# Designing a minibinder for a Deinococcus acyltransferase

The target is an acyltransferase from Deinococcus.

Target sequence: MKALITKRLRNHTYPRWLQWLARIFWSVQGWKLHGKRPTIPKYLLVVAPHTTNQDFFYYLWLSVGYNIHPYFIAKKDIFNGLLGPIMRSLGGIAIDRAASADVVDQAAEEFRNAEEMVIAILPEGTRKKRPYWKSGFYYIALEGQVPMVMVSMNFKEKWIKLSEPYHLTGDQQRDLDVIRRFYSDAHGIKPENFSDIVFQERTGQNSGGQT

Starting binder: MSPIMLQFLEAIILQARMVAKVAIAAARSDDLEEIREIMRRYIKEFRKKFPEFDRLADDDDDDGFDFFFFDYDDDDDYYDRYARRHGHGYRRRR

All structures and binding outcomes here are computed predictions, not measurements.

## Candidate 1

Problem: What does F68W/Y78L do to the starting binder?

Solution: It is predicted to bind more weakly, with no reliable pose. Loop residue F68 only grazes target F56, whereas Y78 in helix 3 rests on target V104, S135, G136 and Y139. Leucine may cover that patch poorly, though the bulky tryptophan could also interfere.

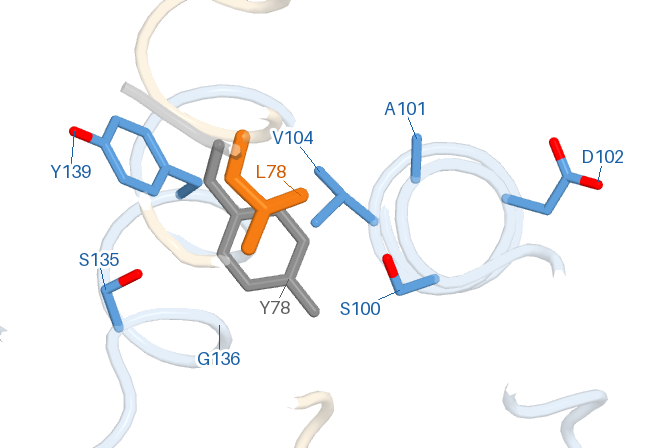
Y78L near target V104, S135, G136 and Y139, with the old side chain gray, the new one orange and the target blue. Each close-up shows one of several predicted models, with close polar atoms joined by dashes; only those that persist from model to model count as bonds in the text.

## Candidate 2

Problem: How does F8L/I43V/D54K fare?

Solution: It is a far poorer predicted binder, and its placement is uncertain. In the incumbent, still the starting design, F8 in helix 1 meets target N53, F56 and F57. In helix 2, I43 touches target F25 and Q29, while D54 hydrogen-bonds to target N53 and Q54. Smaller hydrophobes and a reversed charge could disturb all three sites.

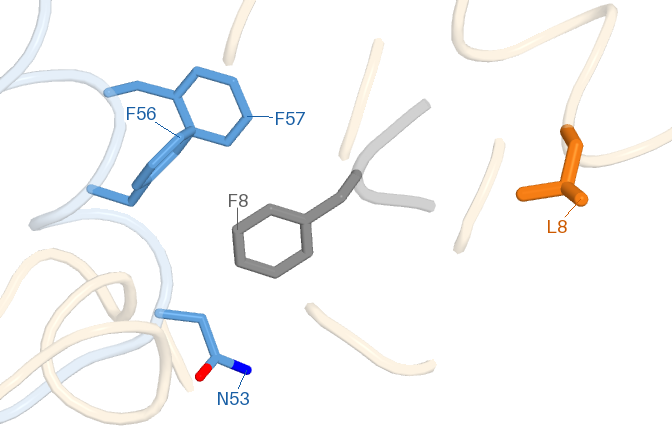
F8L overlaid on the incumbent's pose, beside target N53, F56 and F57.

## Candidate 3

Problem: What follows from M39I/F70L?

Solution: Binding is predicted to be much weaker, and no convincing complex emerges. M39 in helix 2 lies against target L21, I24 and F25, where a branched isoleucine may fit less well than flexible methionine. Loop residue F70 only skims target I73 and I121.

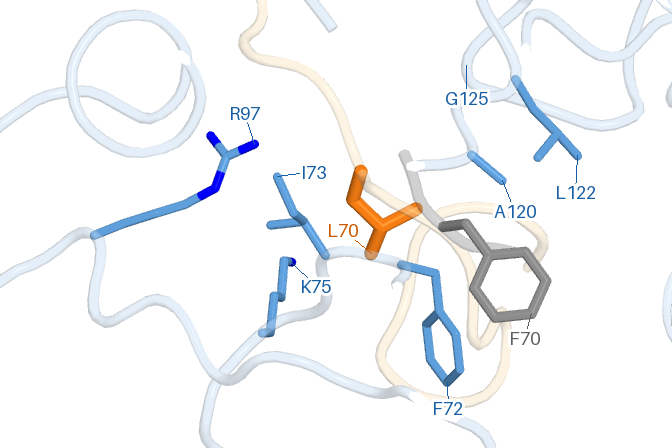
F70L overlaid on the incumbent's pose, near target F72, I73 and L122.

## Candidate 4

Problem: How does R36I/D73S/R81N compare with the incumbent?

Solution: It is expected to be a much weaker binder, with an unresolved pose. R36 in helix 2 leans on target V28, loop residue D73 brushes target K134, and R81 in helix 3 has no lasting partner. Such sparse contacts do not explain the loss.

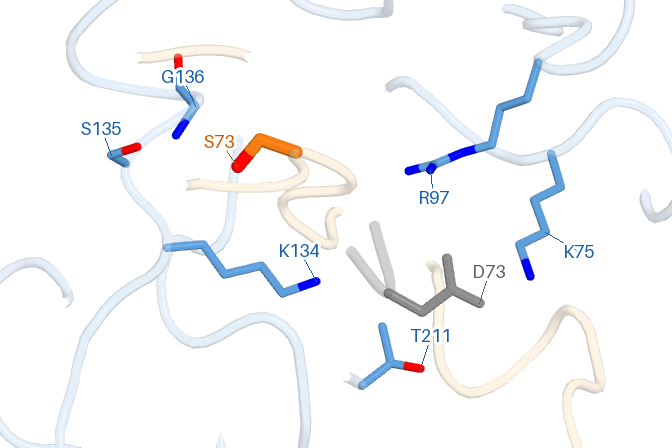
D73S overlaid on the incumbent's pose, near target K134, S135 and G136.

## Candidate 5

Problem: What is the effect of D54T/D71K?

Solution: The pair is predicted to be severely damaging and yields no dependable pose. Threonine may fail to reproduce D54's hydrogen bonds to the target's N53 backbone and Q54. D71 has no stable target contact, but reversing a loop charge could also matter.

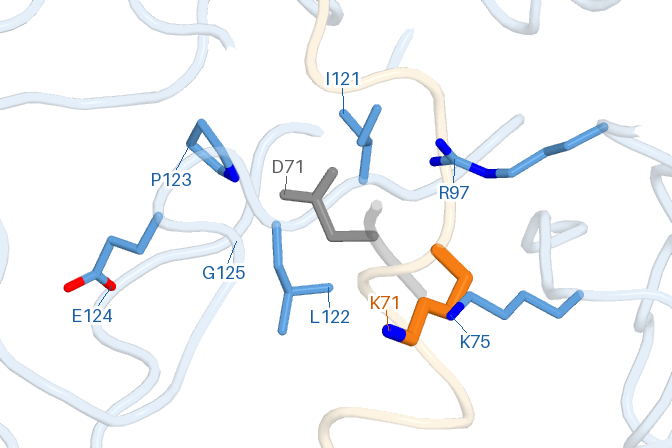
D71K overlaid on the incumbent's pose, near target K75, R97 and E124.

## Candidate 6

Problem: What happens with Y72F/R85V/R94Y?

Solution: This candidate is a poorer predicted binder and cannot be placed with confidence. Valine cannot make the salt bridges from R85, in helix 3, to target D105 and E143, a plausible cost. Y72, against target R97, loses its hydroxyl, while terminal R94 hardly reaches the target.

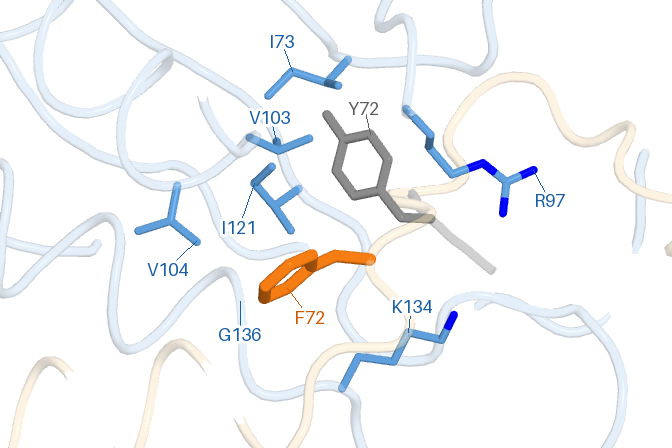
Y72F near target R97, V103, K134 and G136.

## Candidate 7

Problem: Where does F8M/Y72L/D80Y leave the design?

Solution: It is predicted to bind more weakly, in an uncertain orientation. The mutations remove the rings that meet target F56 and F57 (from F8) and target R97 (from Y72). They also remove the charge pairing D80, in helix 3, with target R202. Any of these could contribute.

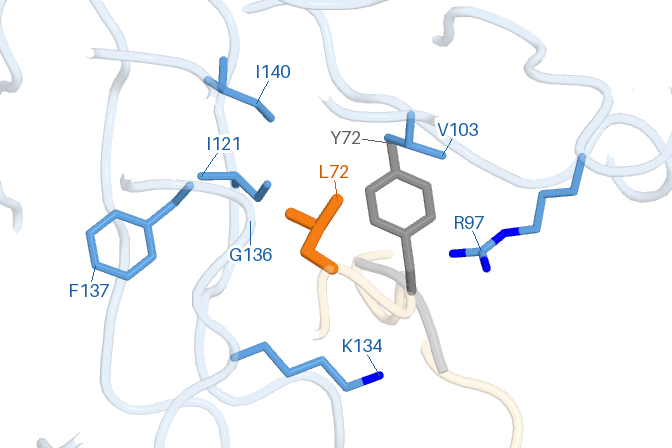
Y72L overlaid on the incumbent's pose, near target R97, V103 and K134.

## Candidate 8

Problem: What does R40H/D61E do?

Solution: A far weaker binder is expected, and the model settles on no trustworthy pose. Histidine may lack the reach that lets R40 in helix 2 touch target V28, while loop residue D61 has no persistent contact. The size of the drop remains unexplained.

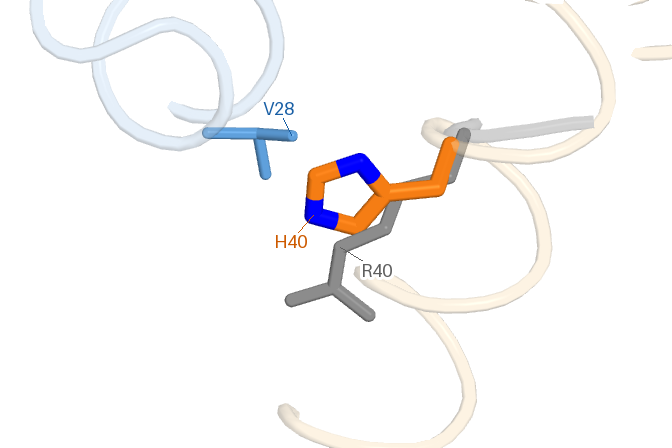
R40H beside target V28.

## Candidate 9

Problem: How does D77S/D80G/R81L perform?

Solution: It is predicted to be very damaging, leaving the binding mode unclear. Neither D77 nor R81 holds on to the target steadily. Glycine, however, gives up D80's salt bridge to target R202 and may loosen helix 3.

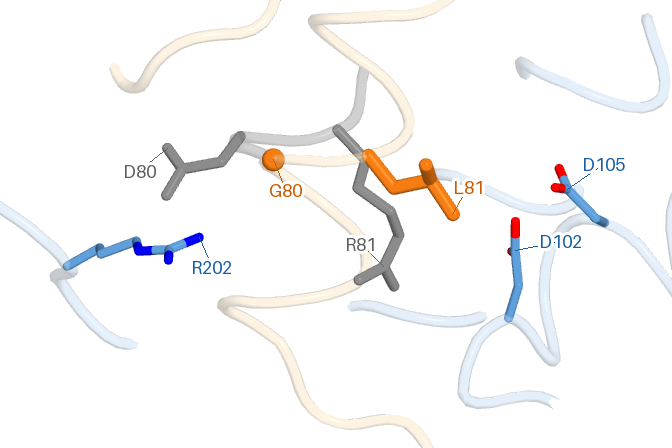
R81L and D80G near target D102, D105 and R202.

## Candidate 10

Problem: What comes of F50M/D75R?

Solution: It is predicted to bind far more tightly and becomes the incumbent. M50 in helix 2 keeps the phenylalanine's contacts with target Q54 and F57. Binder F53 now reaches both as well, and D54 gains a hydrogen bond to the target's Q54 backbone, though a few contacts fade elsewhere.

Flexible methionine may let its neighbors settle closer. Loop position 75 has no steady contact before or after, but its charge reversal could contribute.

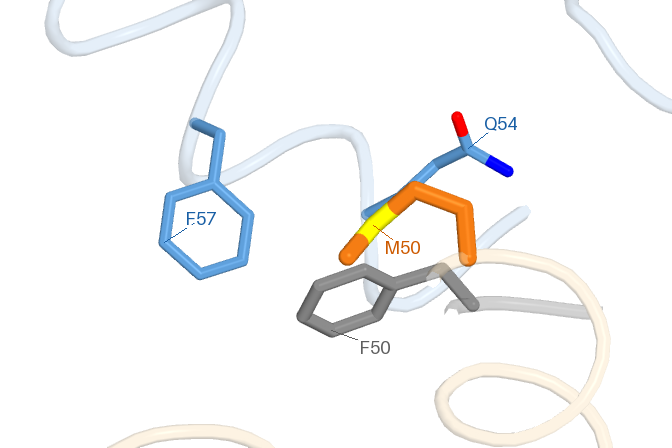
F50M beside target Q54 and F57.

## Candidate 11

Problem: How does the new incumbent respond to M39N/D66I?

Solution: The result is a much poorer predicted binder without a credible pose. Polar asparagine seems ill suited to the greasy patch of target L21, I24 and F25. In the loop, isoleucine cannot replace D66's hydrogen bond to target H50 or its salt bridge to target R127.

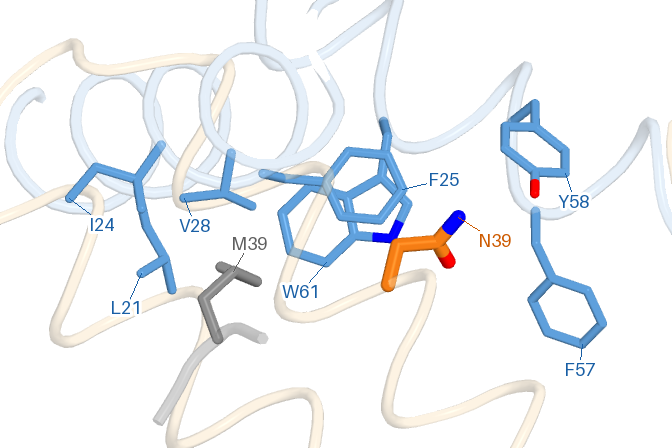
M39N overlaid on the incumbent's pose, beside target L21, I24 and F25.

## Candidate 12

Problem: What does I12N/F68R change?

Solution: It is predicted to bind far more weakly, and the pose moves. F68 sits against target H50, F56, Y59 and L122. Arginine keeps only H50 of these and lies along target G125, T126 and R127, where like charges probably repel. Position 12 in helix 1 grazes target F57 either way, while binder F8 loses target L83 and M87.

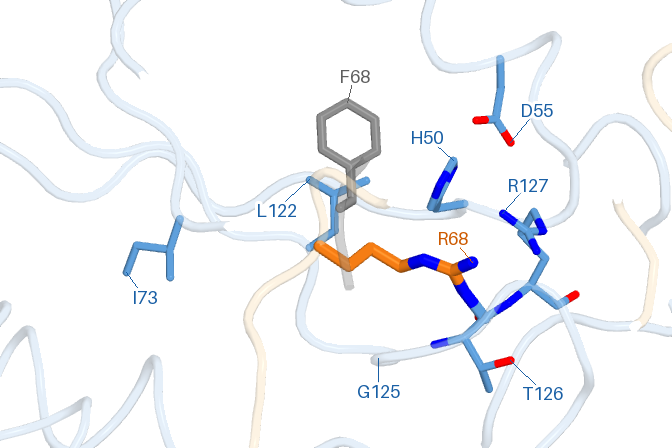
F68R near target H50, G125, T126 and R127.

## Candidate 13

Problem: What is the outcome of M5E/A11V/F67Y?

Solution: The trio is predicted to be advantageous and is carried forward. In helix 1, E5 retains contact with target L83 and adds a hydrogen bond to target N80, while V11 stays on target F57. Y67 keeps target I78 but trades target F56 and M87 for K75, including a backbone-to-backbone hydrogen bond.

Binder Y42 and D58 gain hydrogen bonds to target W61 and N53, respectively, and F69 reaches target Y59. These additions may outweigh the polar contacts lost elsewhere, but no single mutation can be credited.

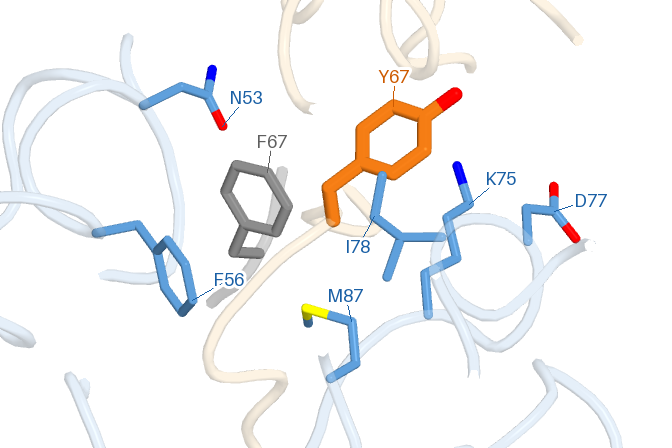
F67Y near target F56, K75, I78 and M87.

## Candidate 14

Problem: How does D63P/G64D fare in the loop?

Solution: It is predicted to be tolerated, with about equal binding, so the incumbent stays. D64 forms a salt bridge to target R130. P63 gives up the aspartate's contact with target R97, which now pairs with binder D62. The new bridges may merely offset that loss or the loop's reduced flexibility.

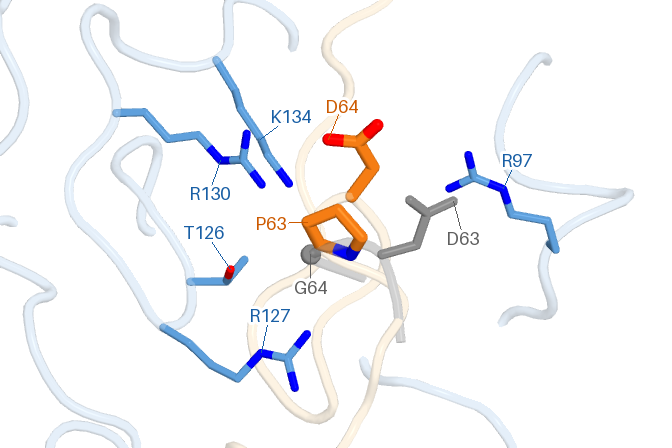
G64D and D63P near target R97, R127 and R130.

## Candidate 15

Problem: What results from E5L/M39I/D74E?

Solution: A weaker binder is expected, with a shifted pose. L5 still touches target L83 but cannot hydrogen-bond to target N80. I39 keeps target L21, I24 and F25, and E74 loses faint contacts with target Q200 and R202. The Y42, D58 and F69 contacts gained in candidate 13 disappear, and those that arise instead apparently do not compensate.

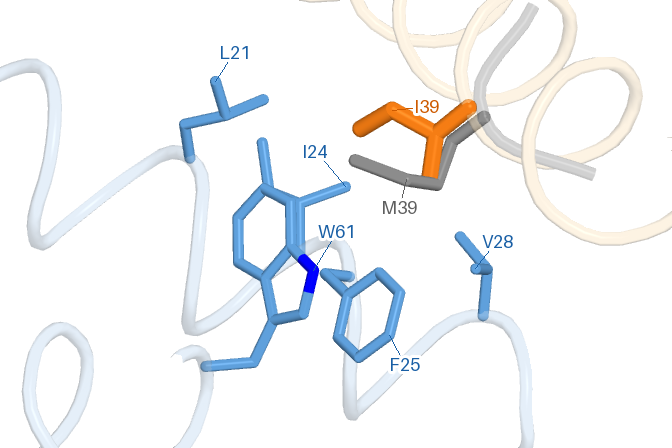
M39I beside target L21, I24 and F25.

## Candidate 16

Problem: What difference does F65M/Y78R make?

Solution: Predicted binding is essentially unchanged, and the incumbent is kept. In the loop, M65 preserves contacts with target K75, D96 and R97 and adds I95. R78 exchanges the tyrosine's contacts with target V104, D105 and Y139 for a hydrogen bond to the target's A101 backbone. Gains and losses may cancel.

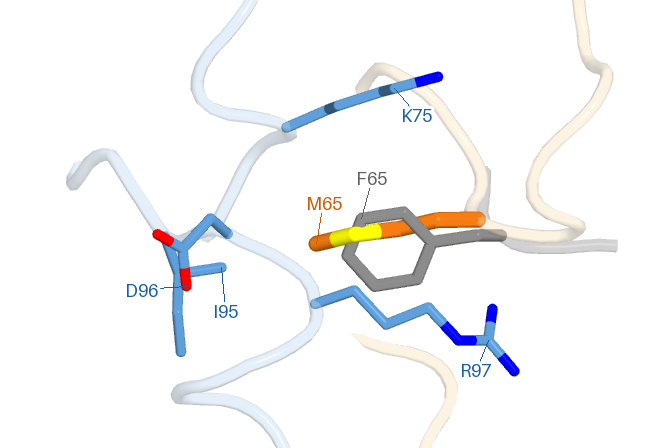
F65M beside target K75, I95, D96 and R97.

## The final design

Candidate 13 is the best overall. It carries M5E/A11V/F50M/F67Y/D75R, has a confidently modeled interface and is predicted to bind far more tightly than the start.

Final binder: MSPIELQFLEVIILQARMVAKVAIAAARSDDLEEIREIMRRYIKEFRKKMPEFDRLADDDDDDGFDYFFFDYDDRDDYYDRYARRHGHGYRRRR

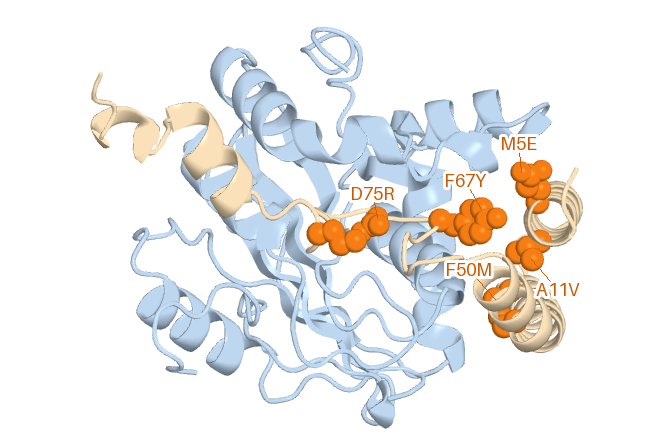
The final complex, with the target pale blue, the binder pale orange and the mutated side chains as orange spheres.

## What this target wants

Every candidate combines mutations, so preferences at individual positions are inferences.

The predictions favor a hydrophobic face on helices 1 and 2: aromatic F8 against target F56 and F57, flexible M39 against target L21, I24 and F25, and M50 with F53 against target Q54 and F57. Hydrogen-bonding side chains complete it, with E5 at target N80, Y42 at target W61, and D54 and D58 around target N53 and Q54.

In the loop, the favored design presents aromatic rings at 67 to 70, with backbone hydrogen bonds to target I73 and K75, and acidic D61 and D66 toward target R127. Helix 3 pairs D80 with target R202 and R85 with target D105. Positions 63 to 65 appear more forgiving, and 78 accepts arginine alongside F65M.

The predictions disfavor combinations that remove the ring at 8 or 72, replace M39 or D54, break those salt bridges, or bring a positive charge at 68 close to target R127.